Editing a minibinder against S-methyl-5-thioribose-1-phosphate isomerase

The target was a bacterial S-methyl-5-thioribose-1-phosphate isomerase, an enzyme of methionine salvage, or possibly one domain of it.

Target sequence: MGEHGVSHTVIADNTGGHLMQNGQVDIVIVGSDRTTFTGDVCNKIGTYLKALSAYDNKIPFMPHPSSTIDWDIEDGKNIPIEERNNEEVSMIRGKNKIGIIEEIQIVPDNTNVKNYAFDVTPSKFVTGIITERGVCAASKHQLQIYFLKR

Starting minibinder, 67 residues: QYDAEKEARGIAAFLRALLAPDDDEDIDEKIEEFDKILLDLIRRSRAYGSPRDVLFKVGKRRILIFF

Backbone model:
């Protein structure tokens, strides 16, 4: 327990929507692996669902870019969404009851598997973009102000 | 290219601004503790390869973070 009034809890994927519906989330912060010059956000798969849940529950949704702005891409749907290793879906890696790390297949043999690593959140669901220089609106004009003056 | 410390600092600065109206005398300690925890989680997420949702409580604010 954090004695400075800071605590944290790891939760399962998709639990955020439940917490938002029950008034238990004040703000959502996500990464942004690629941000278009119009403020569309490409980030880890599941980010779009969090944006929708936040939007529906009127909770601020605040990406923070992990890279520079993608000045060549206007529309996030033009970002190619790469697939990652299918084993991330078909296998689970963890410590078993006796403390040994193992990797276990969790789908039947010969199961067709897809693993899309990223999704795209349209700028209309973005409350503001967190930068070292402050909060930037998800628009071309604001992104130019906050990022091109380096 | 990307720096986990830079990412954590950006989020911490934002959180400081968010918490300022709550008139919390311990805000500096809270931000320092938050920054330390967040940086560790970012580094683990990148090294371990399986990002997790984390619900923070910092003072009165409940913050859902996803990397």
């Amino acid at each position: 327990m954090g004695e400075h009034g800071v605590s944290h809890t790891v939760i399962a994927d998709n639990t955020g929507g439940h917490l938002m519906q029950n008034g238990q989330v004040d703000i959502v912060i996500v990464g942004s692996d690629r941000t278009t010059f119009t403020g569309d956000v490409c980030n880890k798969i599941g980010t779009y669902l969090k944006a929708l849940s936040a939007y529906d529950n009127k909770i601020p949704f605040m990406p923070h870019p992990s890279s520079t702005i993608d000045w060549d891409i206007e529309d996030g749907k033009n970002i190619p969404i790469e697939e990652r290793n299918n084993e991330e879906v078909s296998m689970i890696r963890g410590k078993n009851k006796i403390g040994i790390i193992e990797e276990i297949q969790i789908v039947p043999d010969n199961t067709n598997v897809k693993n899309y690593a990223f999704d795209v959140t349209p700028s209309k669901f973005v409350t503001g973009i967190i930068t070292e220089r402050g909060v930037c609106a998800a628009s071309k004009h604001q992104l130019q102000i906050y990022f091109l003056k380096r | 290219q990307y720096d986990a410390e830079k990412e954590a600092r950006g989020i911490a600065a934002f959180l400081r601004a968010l918490l300022a109206p709550d008139d919390d005398e311990d805000i500096d300690e809270k931000i320092e503790e938050f920054d330390k925890i967040l940086l560790d989680l970012i580094r683990r997420s990148r090294a371990y390869g399986s990002p997790r949702d984390v619900l923070f409580k910092v003072g009165k604010r409940r913050i859902l973070i996803f990397f």

The site offered exposed backbone along target S7 to I11 and I27 to G31, where the binder's first and second strands paired. The binder's first helix covered a hydrophobic patch around target I27 and I29, while its second lay against target H4, V6 and H8. Every structure and binding outcome here came from computation rather than experiment.

The first variant, D53T, K57T and K60R, was predicted to bind better than the start. In the first strand, binder D53 had formed a salt bridge with target K50 but sat near the negative target D13. Threonine hydrogen-bonded to both, plausibly relieving repulsion, although its effect was not isolated. All three edits were kept.

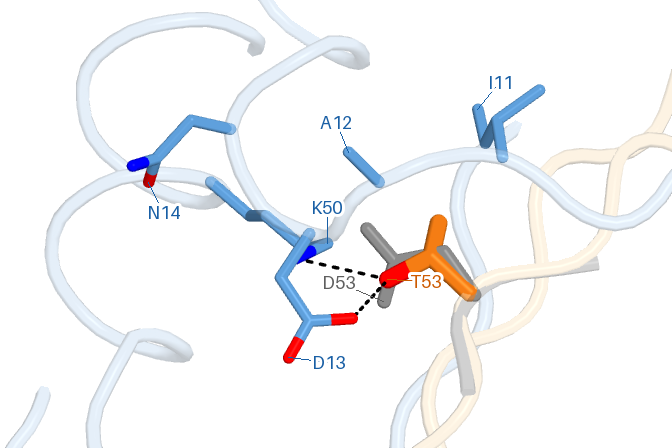
D53T beside target I11, D13 and K50, with the old side chain gray, the new one orange and target residues blue. Dashes in these pictures mark polar contacts in a single prediction; the text goes by what most predictions agree on, which may be fewer bonds.

With L41M, R52G and F56S included, the binder was expected to underperform the best design so far. Binder F56, in the first strand, had rested against target H8, which serine hardly reached. That loss may have outweighed a new backbone hydrogen bond from binder G52 to target D13.

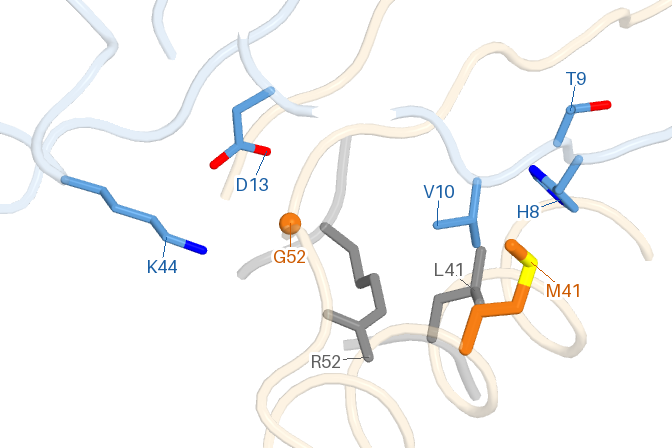
R52G and L41M near target H8, V10, D13 and K44.

For Y2I, T57P, R60K and F66Y, modelled affinity seemed lower. Proline has no amide hydrogen, and binder position 57 lost its backbone hydrogen bond to target S7. Interrupted strand pairing was a plausible cause, even though binder Y66 gained a hydrogen bond to the backbone of target I45.

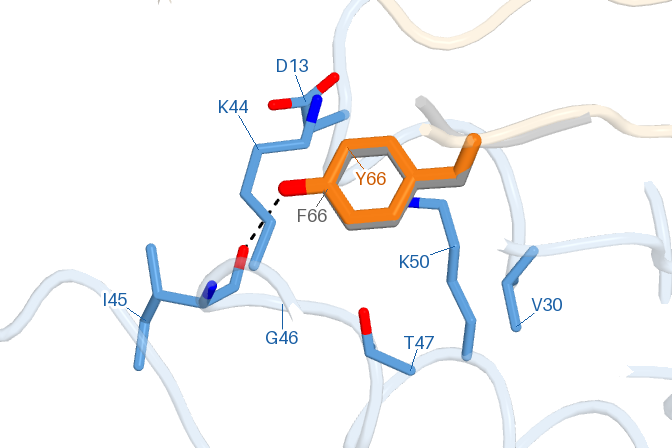
F66Y among target K44, I45, T47 and K50.

When G59A, R62Y and I63N were introduced, the computed verdict was severe impairment. Binder G59 had paired with target G5, binder R62 had formed a salt bridge with target D26, and binder I63 had covered target I27 and I29. The variant could not be placed reliably, so blaming lost charge and hydrophobic packing remained conjecture.

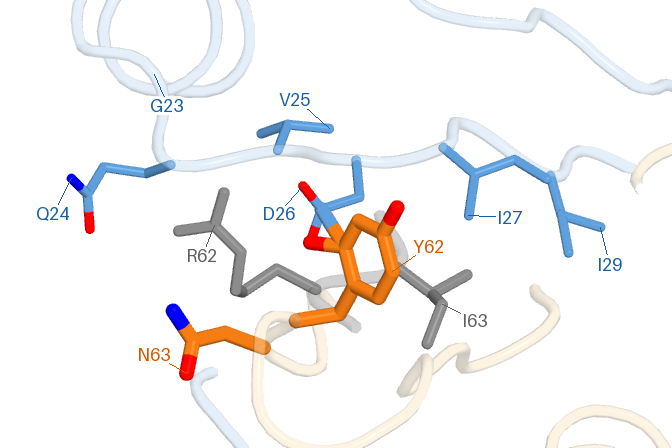
R62Y and I63N with target Q24, D26, I27 and I29.

The predicted effect of R16K, T53A, T57R and R60K was neither stronger nor weaker binding. Alanine gave up the hydrogen bonds to target D13 and K50 but preserved backbone pairing with target I11. Perhaps shedding the aspartate had mattered more than gaining a hydroxyl. The edits were not adopted.

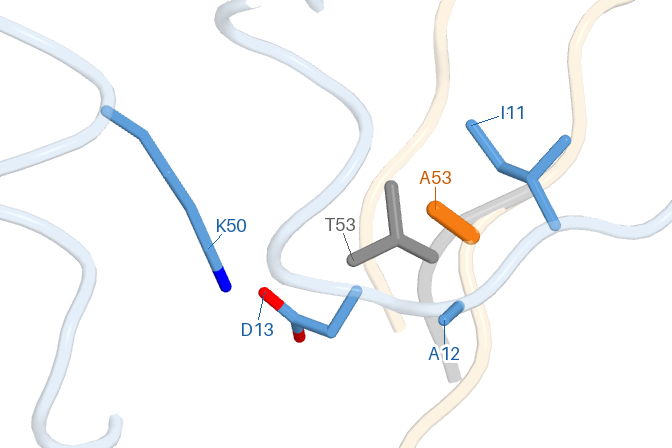
T53A beside target I11, D13 and K50.

Predicted binding with E33H, L55F and F56L worsened sharply. Binder H33 still met target V6, binder L56 still met target H8, and binder F55 added packing against target I11 and L19. Some packing elsewhere disappeared, but the contacts did not clearly explain so large a drop.

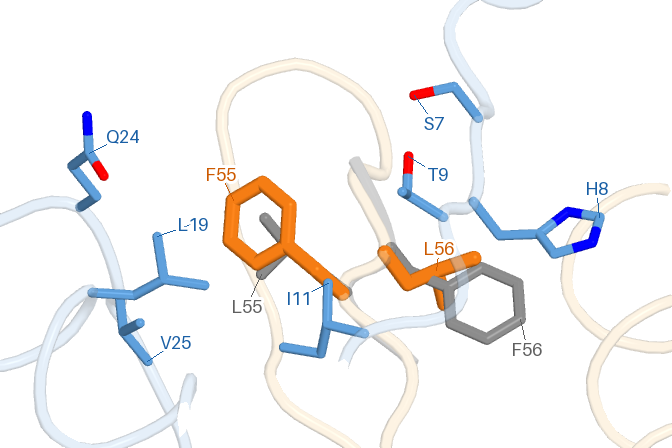
L55F and F56L near target H8, T9, I11 and L19.

The Q1H, Y2I and F66Y variant bound better in the model. Near the end of the second strand, tyrosine retained phenylalanine's packing and hydrogen-bonded to the backbone of target I45, a possible source of the gain. Binder I2 stayed against target S66, while binder H1 made no lasting contact. Y2I and F66Y had earlier accompanied T57P, which deepened suspicion of that proline. All three edits were carried forward.

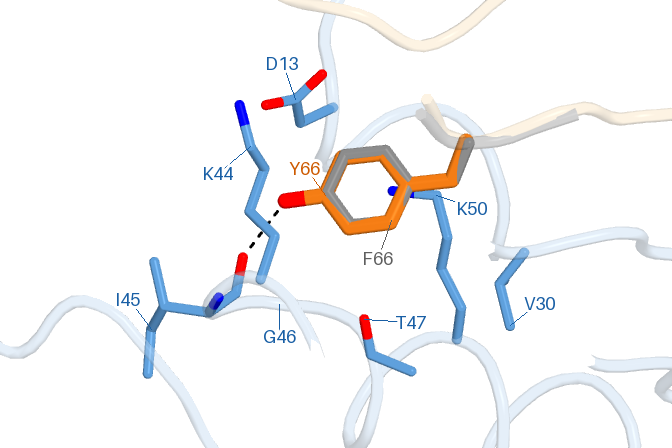
F66Y among target V30, K44, I45 and K50.

As long as it carried R52Y, T53W and I65E, the binder was expected to fall far behind the best design so far. Tryptophan reached target V28 and V30, but binder L64 lost contact with target K50, suggesting crowding. Binder E65 also put a charge beside the hydrophobic target I29, which may have been costly.

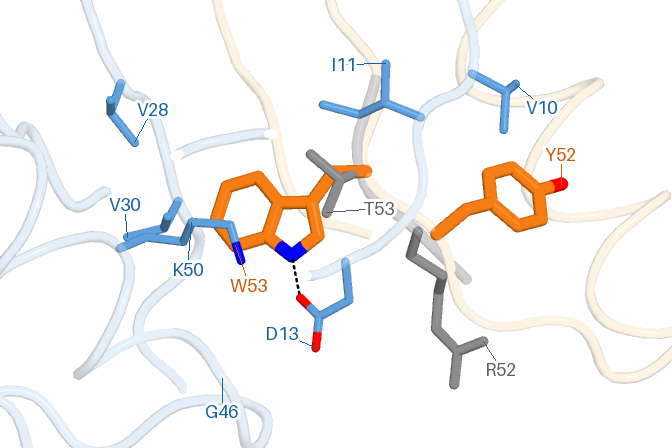
T53W and R52Y near target V10, D13, V28 and K50.

Computed affinity with A47Y, I63Y and F67N appeared much lower. In the second strand, binder Y63 held target I27 but no longer I29, and binder G59 lost its pairing with target G5. A hydroxyl may have suited this greasy patch poorly, and a new hydrogen bond from binder N67 to target H64 apparently did not compensate.

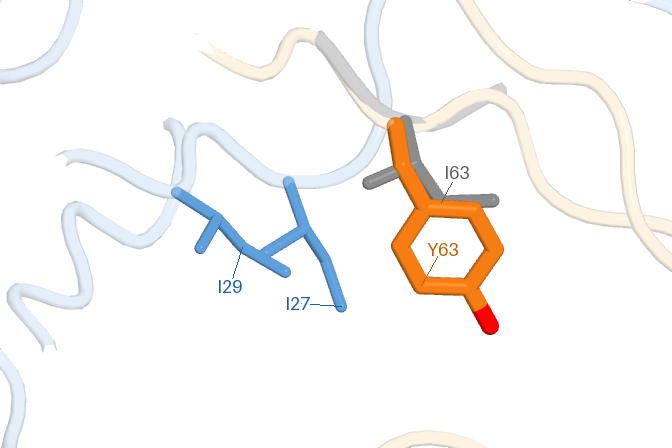
I63Y beside target I27 and I29.

For E29T, I63L and I65H, the predicted verdict was a large impairment. Binder E29 had touched target H4, and binder I63 had lain on target I27 and I29. No trustworthy arrangement emerged for the variant, so the seemingly mild leucine substitution could be neither blamed nor cleared.

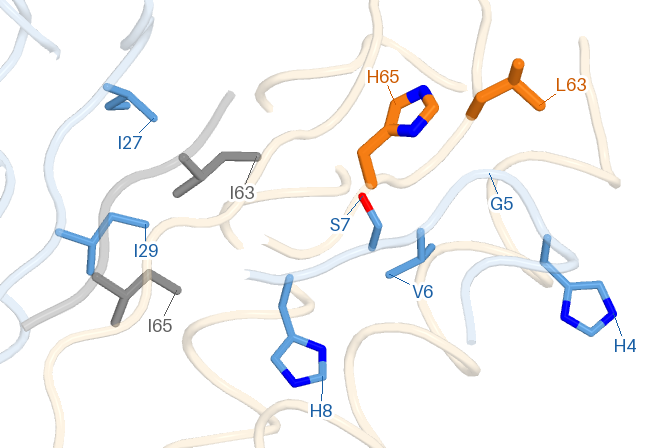
I63L and I65H, laid onto the earlier design's pose, with target H8, I27 and I29.

The expected effect of F14S, E29N, I37E and A47G was far weaker binding. From the first helix, binder F14 had spanned target I27, I29, M62, I130 and V135. Serine kept only target I130 and hydrogen-bonded to the backbone of target T131. Uncovering that hydrophobic surface probably hurt, though the second-helix edits could have contributed.

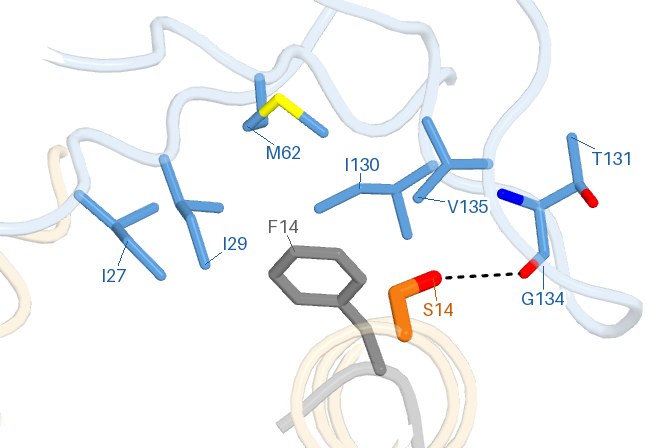
F14S among target I27, I29, M62, I130 and V135.

Modelled binding with K6E, L41F and A47R held. Binder E6 replaced a salt bridge to target E132 with a like-charge pairing, while binder F41 added target V10 to its contact with target H8. These changes may have cancelled, or each mattered little. None was kept.

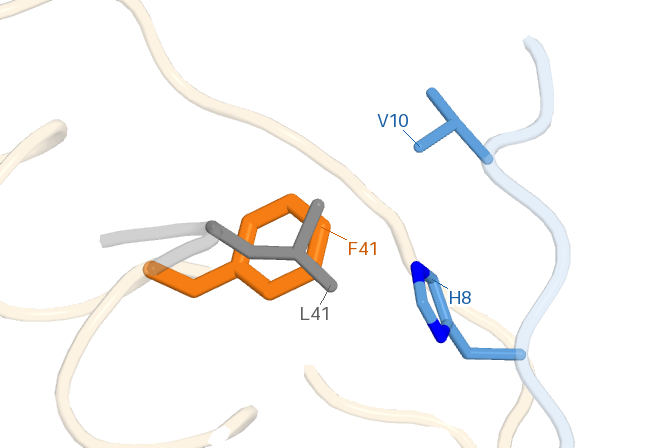
L41F beside target H8 and V10.

The I2L, P51S and R52L variant was predicted to bind about as well. Binder L2 paired with the backbone of target S66, binder S51 hydrogen-bonded to target K44, and R52L removed a positive charge near that lysine. Binder T53 lost its side-chain hydrogen bonds, however, possibly offsetting the gains. The best design so far stood.

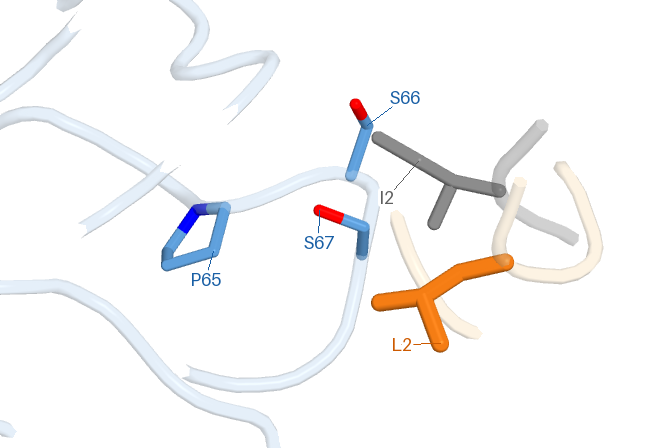
I2L near target P65, S66 and S67, with the old binder laid onto the new pose.

With E33M, L55T, I63F and I65W included, the binder was expected to track the best design so far closely. Binder T55 preserved pairing with target T9, and binder W65 settled against target I29. Unlike the earlier tyrosine, binder F63 covered both target I27 and I29, suggesting room for a nonpolar ring. These edits were also set aside.

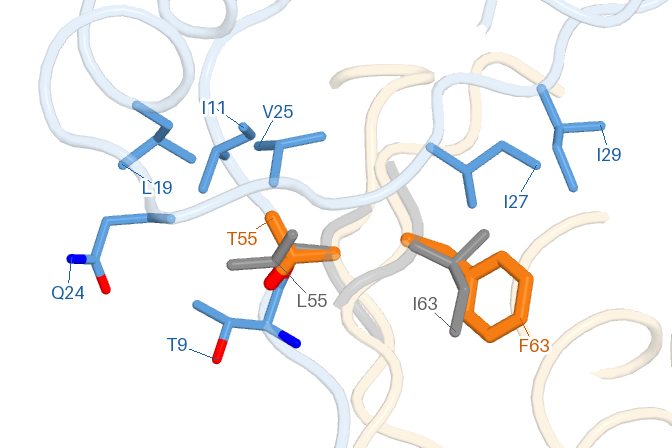
L55T and I63F near target T9, I27 and I29.

Predicted affinity for R60L, L64V and Y66W seemed lower. Valine kept the second strand paired but fell short of target G16 and K50, which leucine had reached. Tryptophan lacked tyrosine's hydrogen bond to target I45. Either loss could have contributed.

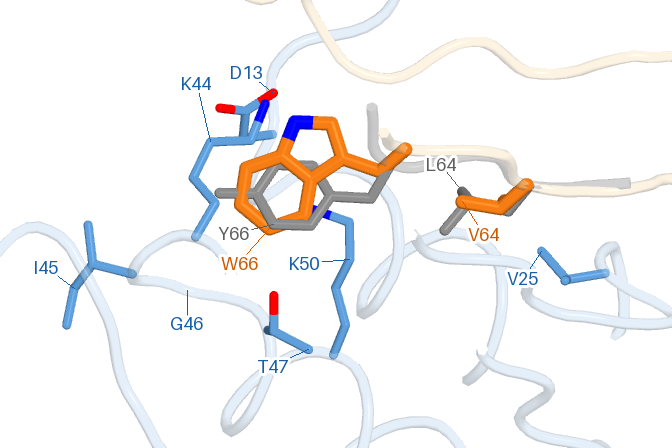
Y66W and L64V near target V25, I45 and K50.

Once F14L, A47G and F56K were introduced, the computed verdict was a major impairment. Binder L14 retained target M62, I130 and V135 but missed target I27 and I29, hinting that size mattered as well as hydrophobicity. Binder K56 still touched target H8, but with a flexible, charged chain in place of a ring.

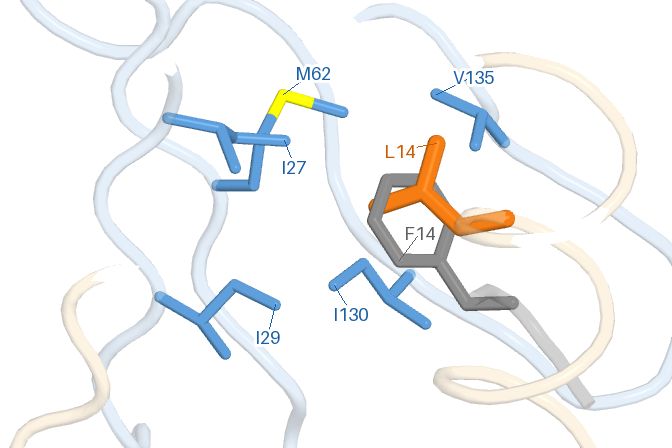
F14L among target I27, I29, M62 and V135.

The modelled effect of I11W, L41F, F56M and Y66F was much weaker binding. Binder W11 kept target I29 and H64, yet its bulk may have disturbed the first helix, since binder F14 lost target M62 and binder L18 lost target I27. The binder also gave up its ring against target H8 and its hydrogen bond to target I45.

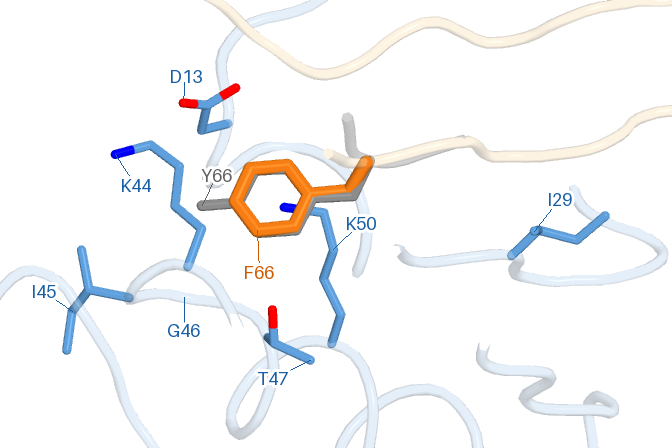
Y66F among target D13, K44, I45 and K50.

Predicted binding with P21R, E29R, D40G and L41N improved. In the second helix, binder R29 hydrogen-bonded to the backbone of target H4, where glutamate had merely touched the residue. Binder R21, G40 and N41 made no persistent target contact, while binder E7 gained a hydrogen bond to target H64. The new bonds may have helped, but no edit was isolated. All four were kept.

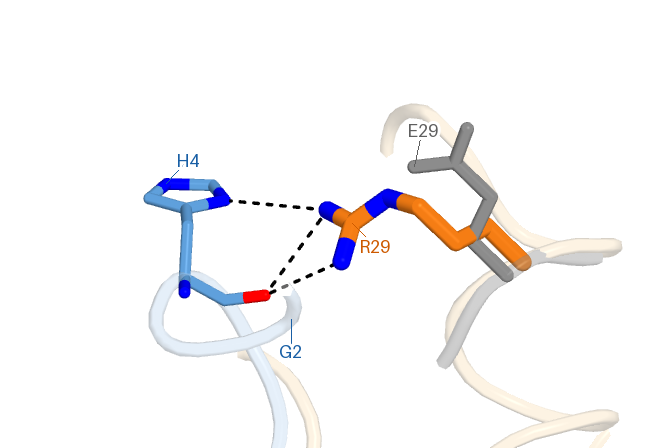
E29R beside target G2 and H4.

That variant was the overall best, with a confidently modelled interface and predicted binding far better than the start. It carried Q1H, Y2I, P21R, E29R, D40G, L41N, D53T, K57T, K60R and F66Y.

Final sequence: HIDAEKEARGIAAFLRALLARDDDEDIDRKIEEFDKILLGNIRRSRAYGSPRTVLFTVGRRRILIYF

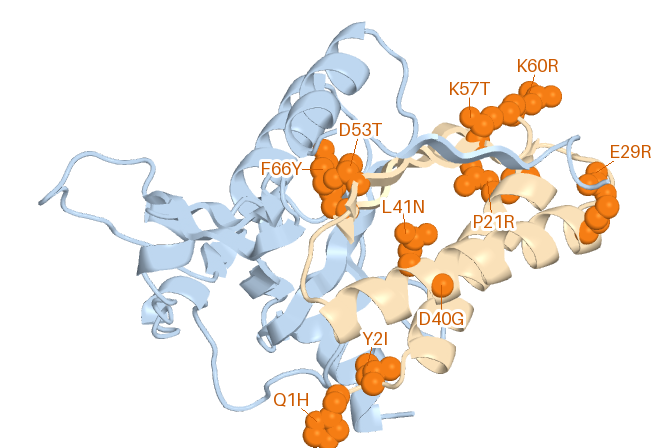
The final complex, with the target pale blue, the binder pale orange and side chains that differ from the start as orange spheres.

Since edits always came in groups, preferences at single positions remained inferences. The predictions favored unbroken backbone pairing along both binder strands, supported by nonpolar side chains: phenylalanine at binder 14 across the hydrophobic patch, phenylalanine at 56 against target H8, isoleucine or phenylalanine at 63 over target I29, and leucine at 64. They also favored a small neutral residue at binder 53 near target D13, arginine at 62 for target D26, arginine at 29 near target H4, and tyrosine at 66, although the side-chain hydrogen bonds of binder T53 and Y66 were absent from the final model. They disfavored variants that put proline in a paired strand, shrank binder F14, replaced binder F56, placed tryptophan at binder 11 or 53, or brought polar groups to binder 63 and 65.